# Editing a minibinder against a DUF3846 domain

A phenylalanine, one of three clustered on a short strand near the end of the chain, was the most distinctive residue of the site examined here. The target was a DUF3846 domain-containing protein from Arcicella, possibly a single domain of it, and the binder was a 75-residue miniprotein.

Target sequence: MAKKIKALFIDVVKQTVTPIEIKNKFSEYYPLLECQIIEPIYLENSDVIYIDEEGLLCEQEGYFRLKGYPQVYAGHGLVIGTELNKQNEKDDGNCLSTLQDILNLIIFLRPNEVSGDDIEPFFEFIPYN

Starting binder: GKKKYYVKVSQGGDPVLIIELEDNIKSFKFPAYDKRGRKRIISLSKKNVKKILEKASEYLDDDHPIIKNIKKLVQ

Folding the sequences together gives this model.
Amino acid sequence: MAKKIKALFIDVVKQTVTPIEIKNKFSEYYPLLECQIIEPIYLENSDVIYIDEEGLLCEQEGYFRLKGYPQVYAGHGLVIGTELNKQNEKDDGNCLSTLQDILNLIIFLRPNEVSGDDIEPFFEFIPYN
Amino acid sequence: GKKKYYVKVSQGGDPVLIIELEDNIKSFKFPAYDKRGRKRIISLSKKNVKKILEKASEYLDDDHPIIKNIKKLVQ
């Protein structure tokens, strides 16, 4: 059953992090992240940052990275917490991270600030059927 | 003939997608299979479509419909 949770929205176009309330289901996350499939970045405090799993393949106006981590991420992020439901199963919940925690962690990047090696995919043509 | 060809996409050494190339390519939107095997439509940048053209051209002749149509798309 979906409920409203407190989250933090990482906007790579505006280069802002803002508190939001959102229902804890993926159908609410996809439009916000402007994607069709998400993947989590796991934080040490049990929060996750959901991102576009395929964002590096698309045209992008913004990127971000996390201090201390080499990976560059494309597009927006959504910081979500983790909690246990009544069946003792993991579910999305209120984020534990504060706005300041995420501002201290995030490095926003414009396209001209990322290396091609950081964001370039590798393509292999399959010549046989 | 009317074969489908495929392009494997990897990032950081990890497979991400398998893109389908069909004879009638008309846009930057391509059918693809994700890591979970689901078929979806993905939008690719012009830069990435040019890279696909380079790789496909190593194996397909310039007269192949896939090559001709991608060239039109990215010119």

All structures and changes in binding came from a computational model that scored predicted interfaces, and none was measured. Each step was compared with the parent sequence, meaning the best design up to that point.

## Step 1: tyrosine 59 to histidine

Binder Tyr59, in the helix, had no assignable contacts because the starting design could not be placed reliably on the target. Changing it to histidine made no appreciable difference by the score. The placement stayed uncertain, and the edit was set aside.

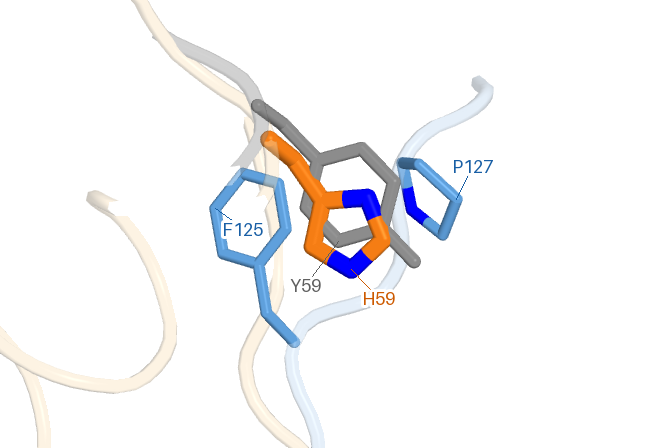
Tyrosine 59 to histidine beside target Phe125 and Pro127, with the old side chain gray, the new one orange and target residues blue. Dashes in these pictures mark polar contacts in a single prediction; the description keeps to bonds found in a majority of the models.

## Step 2: glutamine 11 to lysine

Binder Gln11, in the first strand, likewise had no known partners. The edit to lysine was predicted to strengthen binding and entered the parent sequence. The binder now took a defined position, with Lys11 forming a salt bridge to target Glu39 and a hydrogen bond to the backbone of target Glu53. A positive charge probably helped anchor it against this acidic patch.

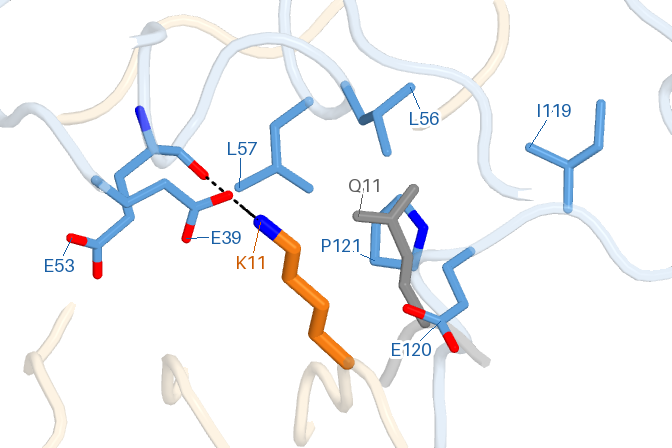
Glutamine 11 to lysine among target residues including Glu39, Glu53 and Leu56.

## Step 3: valine 7 to asparagine, lysine 8 to methionine, serine 43 to phenylalanine

In the binder's first strand, Val7 lay against target Phe123 and Phe125, while Lys8 met target Glu124 through packing, a backbone hydrogen bond and a salt bridge. Binder Ser43, in the fourth strand, grazed target Leu57 and Cys58.

The modelled interface deteriorated sharply, and the variant was discarded. No reliable binding position remained. A polar group among aromatic rings and a lost charge pair were plausible causes, but the edits could not be separated.

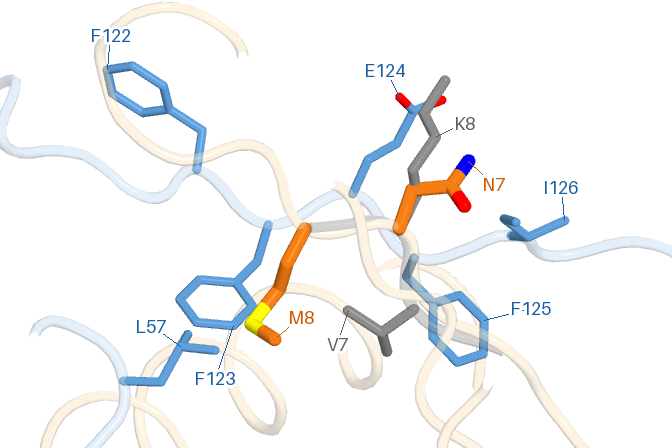
Valine 7 to asparagine and lysine 8 to methionine, laid onto the parent's pose near target Phe123, Glu124 and Phe125.

## Step 4: valine 9 to alanine, leucine 17 to glutamate, isoleucine 42 to phenylalanine

Binder Val9, in the first strand, rested on target Pro121 and Phe123. Binder Leu17, in the second, brushed target Glu54 and Leu57, and binder Ile42, in the fourth, packed against that same pair.

This variant greatly underperformed in silico and was dropped. It could no longer be placed with confidence. Lost hydrophobic surface, a negative charge near target Glu54 or crowding by the new ring might each have contributed.

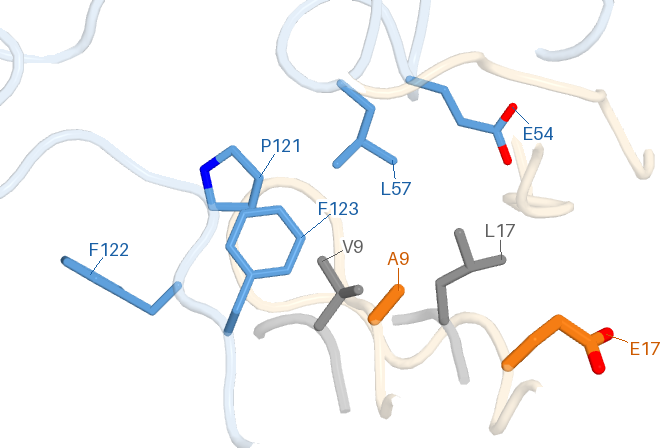
Valine 9 to alanine and leucine 17 to glutamate, laid onto the parent's pose near target Glu54, Leu57, Pro121 and Phe123.

## Step 5: lysine 55 to valine

Binder Lys55 leaned from the helix onto target Phe123. Valine was predicted to be harmless but no better, so the parent sequence stood. Val55 reached target Phe125 as well, while binder Tyr5 left target Pro127 and binder Gly12 lost its hydrogen bond to target Glu120. Gains and losses may have cancelled.

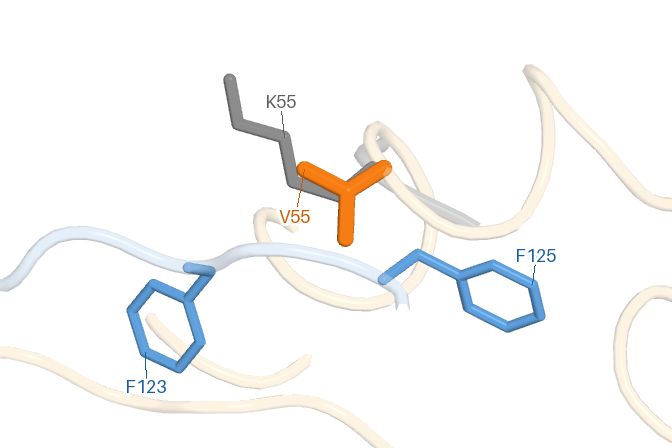
Lysine 55 to valine beside target Phe123 and Phe125.

## Step 6: glycine 12 to asparagine, lysine 47 to arginine, tyrosine 59 to histidine

The backbone of binder Gly12, in a loop, hydrogen-bonded to target Glu120. In the binder's helix, Lys47 skimmed target Val114, Ser115 and Gly116, and Tyr59 lay on target Phe125 and Pro127.

The combination was superior by the score, and all three edits were carried forward. Asn12 only grazed target Gln71, Arg47 settled against target Glu120, and His59 kept the tyrosine's partners. Binder Arg40 and Ile41 also engaged target Gln36. No edit could be credited alone, since histidine had been tested separately only in a design with no reliable placement.

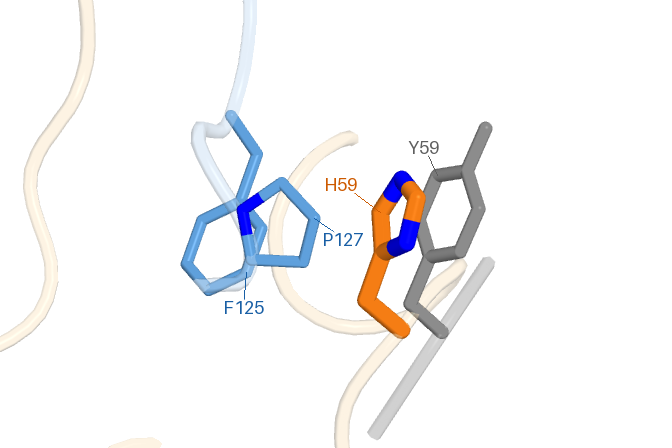
Tyrosine 59 to histidine beside target Phe125 and Pro127.

## Step 7: serine 10 to threonine

Binder Ser10, in the first strand, shared a backbone hydrogen bond with target Phe122. With threonine, predicted binding was about the same, and serine was retained. The bond survived, as expected of a contact made by the main chain. Elsewhere the binder gained hydrogen bonds to target Gly116 and Glu120 but loosened from target Gln36.

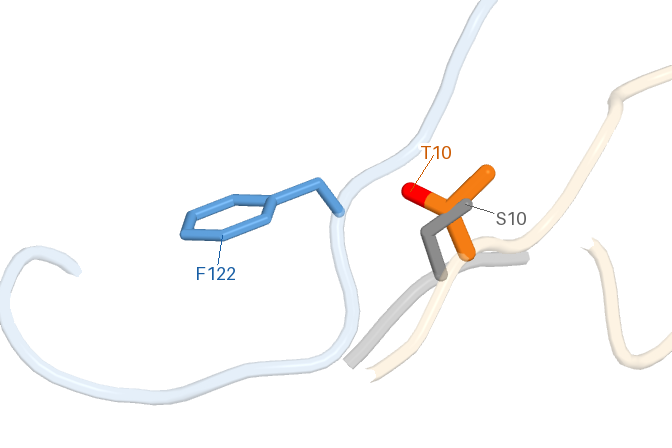
Serine 10 to threonine beside target Phe122.

## Step 8: valine 16 to leucine

From the second strand, binder Val16 scarcely reached target Glu53 and Glu54. With leucine the modelled interface improved, and the edit joined the parent sequence. Leu16 packed on target Glu53 and Leu57, and binder Leu17 closed onto Leu57 as binder Val9 left it. Leucine's extra reach and branched tip probably filled a gap.

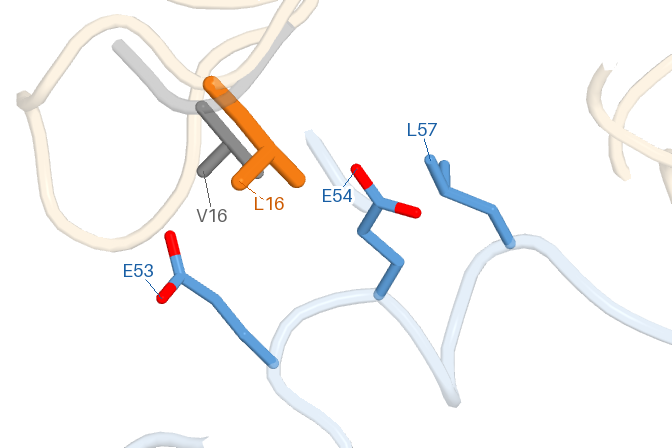
Valine 16 to leucine near target Glu53, Glu54 and Leu57.

## Step 9: leucine 44 to isoleucine

Binder Leu44, in the loop before the helix, made glancing contact with target Leu57. The isoleucine variant outperformed it in silico and became the parent sequence. Ile44 made little more contact, but neighbouring Ser45 gained a hydrogen bond to the backbone of target Leu57. Binder Leu16 lost its packing on that residue, and binder Ile42 eased away from it and from target Glu54. The benefit may have been indirect, with the beta-branched side chain reshaping the loop.

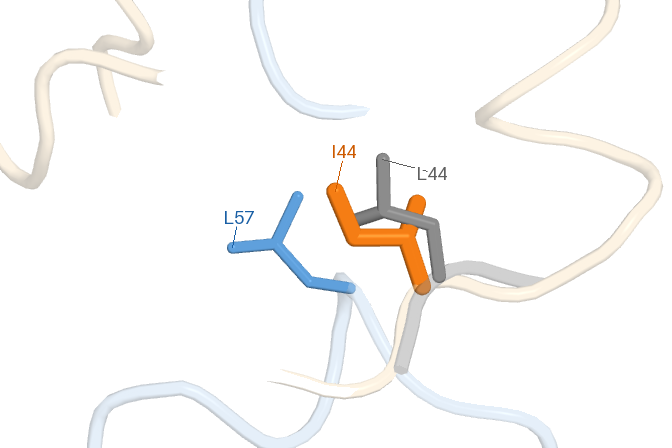
Leucine 44 to isoleucine beside target Leu57.

## Step 10: serine 10 to threonine, lysine 29 to glutamate, aspartate 34 to asparagine

Binder Ser10 still bonded to the backbone of target Phe122. In the binder's third strand, Lys29 had no lasting target contact and Asp34 brushed target Ile37.

Together the edits were predicted to weaken binding, and none was kept. Thr10 held its bond, but neither Glu29 nor Asn34 engaged the target. Binder Arg40 let go of target Gln36, and binder Lys8 of target Ile126. Threonine's earlier neutrality cast suspicion on the other two edits without proving either responsible.

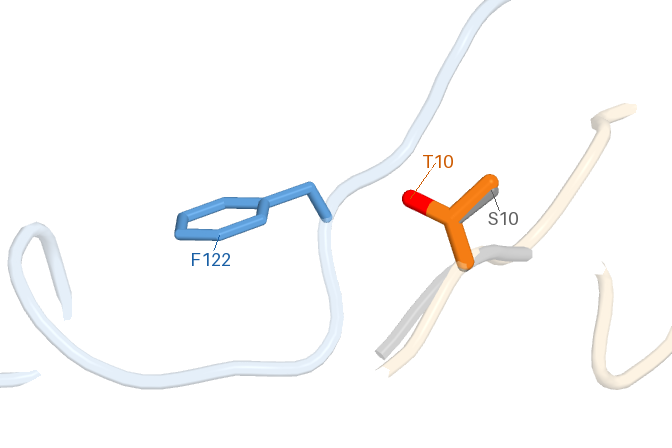
Serine 10 to threonine next to target Phe122.

## Step 11: alanine 56 to methionine

Binder Ala56, in the helix, sat against target Phe125. Methionine proved inferior by the score and was rejected. It still touched the ring, but binder Leu21 no longer did, and binder Lys35 lost its salt bridge to target Glu53. The longer side chain probably disturbed an already snug fit.

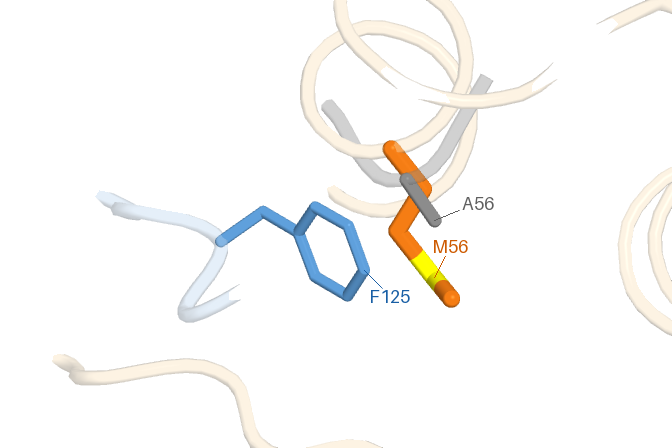
Alanine 56 to methionine beside target Phe125.

## Step 12: leucine 21 to phenylalanine

Binder Leu21 packed on target Phe125 from the second strand. Phenylalanine was predicted to be harmful, so leucine stayed. The new ring found no steady target contact. Although binder Lys8 gained packing on target Glu124, binder Lys11 left target Leu56 and binder Arg40 lost packing on target Gln36 and Ile37. Leucine's particular shape apparently mattered more than hydrophobicity alone.

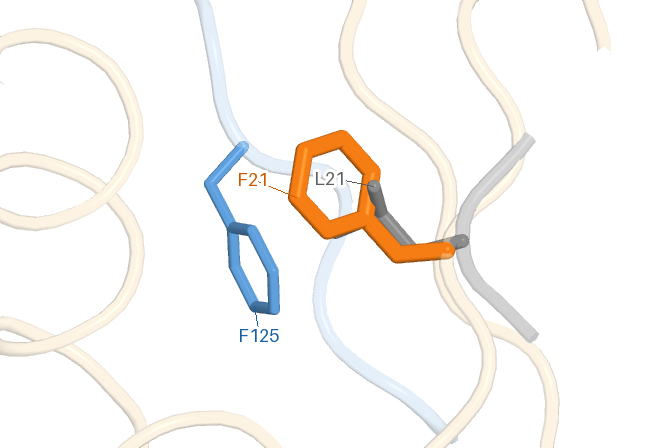
Leucine 21 to phenylalanine near target Phe125.

## Step 13: lysine 3 to leucine

Binder Lys3, in the opening loop, had no persistent contact with the target. The leucine variant was far inferior by the score and was abandoned. Its position on the target became uncertain, a result the contacts did not explain.

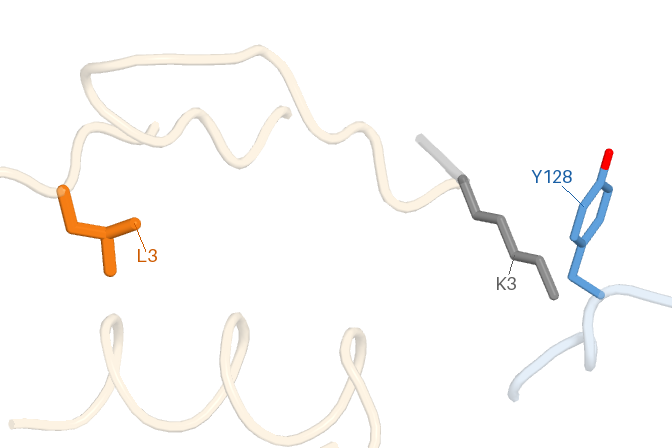
Lysine 3 to leucine, laid onto the parent's pose near target Tyr128.

## Step 14: serine 45 to proline

Binder Ser45, in the loop before the helix, hydrogen-bonded to the backbone of target Leu57 through its main chain and side chain, and packed on target Cys58 and Glu59. Proline was predicted to weaken binding severely and was not adopted.

Pro45 touched the same residues but made neither bond, and binder Lys11 and Leu16 drew away from target Glu53. A new salt bridge from binder Arg47 to target Glu59 did not compensate. Proline lacks both a backbone NH and a hydroxyl, which likely accounted for the damage.

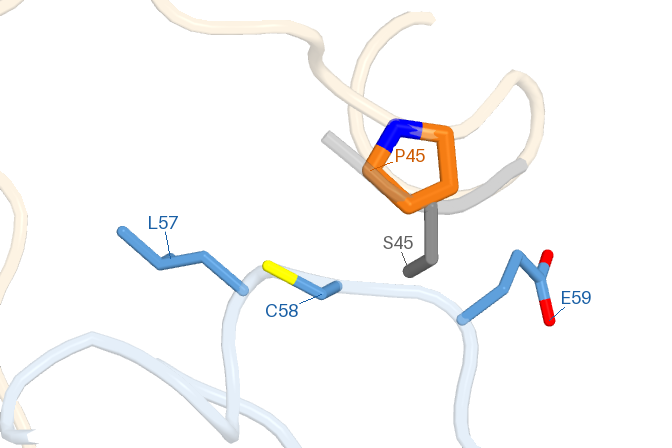
Serine 45 to proline beside target Leu57, Cys58 and Glu59.

## Step 15: isoleucine 42 to glutamate

By now binder Ile42, in the fourth strand, only lightly touched target Gln36, Glu54 and Leu57. With glutamate the modelled interface deteriorated greatly, and the parent sequence was kept. Glu42 lay close to target Glu54, while binder Leu17 withdrew from that residue and binder Arg40 from target Gln36. Repulsion between the carboxylates was the likely cause.

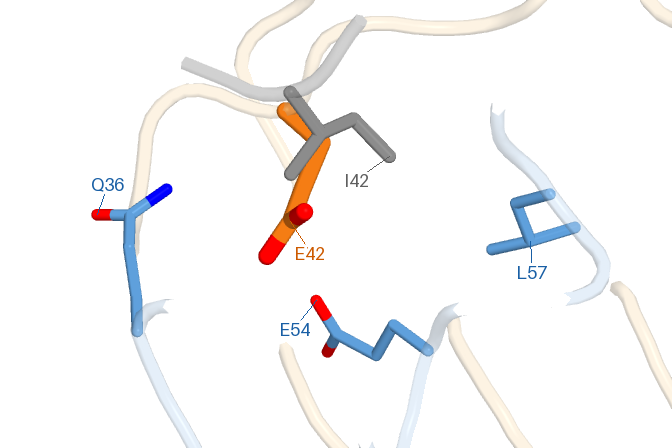
Isoleucine 42 to glutamate near target Gln36, Glu54 and Leu57.

## Step 16: lysine 11 to methionine, leucine 21 to valine, arginine 40 to phenylalanine

Binder Lys11 engaged target Glu39, Glu53 and Leu56, and binder Leu21 rested on target Phe125. Binder Arg40, in the fourth strand, formed a salt bridge with target Glu54, hydrogen-bonded to target Gln36 and packed on Gln36 and Ile37.

The variant underperformed by a wide margin in silico and was discarded. Met11 packed on target Leu56, Ile119, Glu120 and Pro121, and Phe40 on target Ile37 and Glu54, but their polar bonds were gone. Val21, like phenylalanine before it, lost target Phe125. Hydrophobic contact seemed a poor substitute for the charge pairs, although each edit's share was unknown.

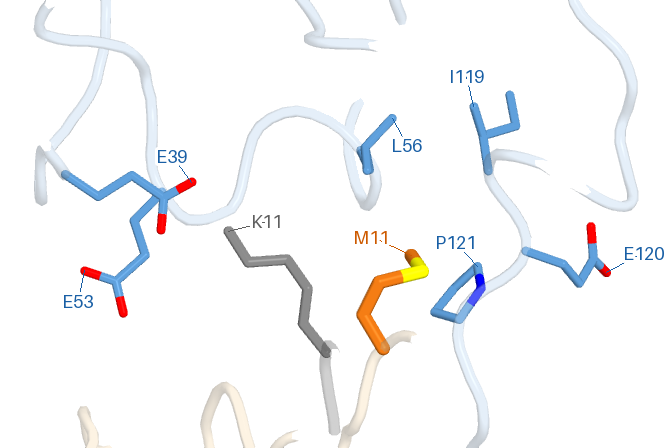
Lysine 11 to methionine among target residues including Glu39, Glu53, Leu56 and Ile119.

## Step 17: leucine 16 to methionine

Binder Leu16, in the second strand, lay against target Glu53. The methionine edit was predicted to be harmful and was not kept. Met16 shifted to target Glu54. Binder Lys51 gained hydrogen bonds to the backbone of target Gly116 and Ile119, but binder Lys8, Lys11 and Leu17 lost packing on target Ile126, Leu56 and Leu57, respectively. Given valine's showing too, this position seemed to need both reach and a branched tip.

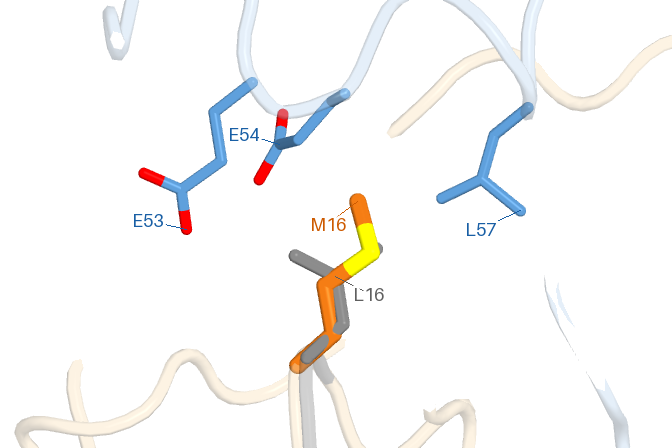
Leucine 16 to methionine near target Glu53, Glu54 and Leu57.

## The resulting design

The best design was that of step 9, carrying Lys11, Asn12, Leu16, Ile44, Arg47 and His59. It was far superior to the start by the score, and its interface was predicted with confidence.

Final binder: GKKKYYVKVSKNGDPLLIIELEDNIKSFKFPAYDKRGRKRIISISKRNVKKILEKASEHLDDDHPIIKNIKKLVQ

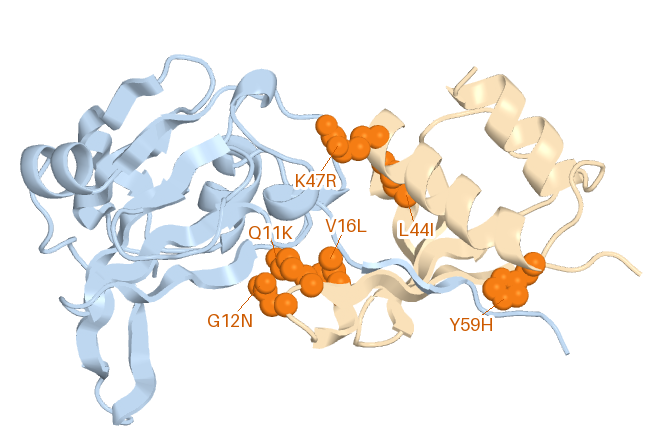
The final complex, with the target pale blue, the binder pale orange and side chains that differ from the start as orange spheres.

## What this target wants from a binder

The predictions favored a binder strand paired with the target's, with binder Tyr6, Lys8 and Ser10 bonded through their backbones to target Ile126, Glu124 and Phe122. They also favored close nonpolar cover for the aromatic rings. Binder Val7, Val9 and Ile52 covered target Phe123, while Tyr5, Val7, Leu21, Ala56, His59 and Leu60 surrounded target Phe125. Fit counted for more than bulk, with leucine preferred at binder position 21 and alanine at 56.

The target's glutamates were best met by positive side chains: binder Lys11 with Glu39, Lys35 with Glu53, Arg40 with Glu54 and Lys51 with Glu120. Lys11 had the clearest individual support. Around target Glu53 to Leu57, the predictions preferred leucine at binder position 16, isoleucine at 44, and hydrogen-bond donors such as Ser45 and Asn48 facing the target's backbone.

The predictions argued against a negative charge near target Glu54, proline at binder position 45 and, less certainly, trading salt bridges for hydrophobic contact. They also disfavored leucine in place of binder Lys3, a warning that a residue without steady contacts was not necessarily free to change.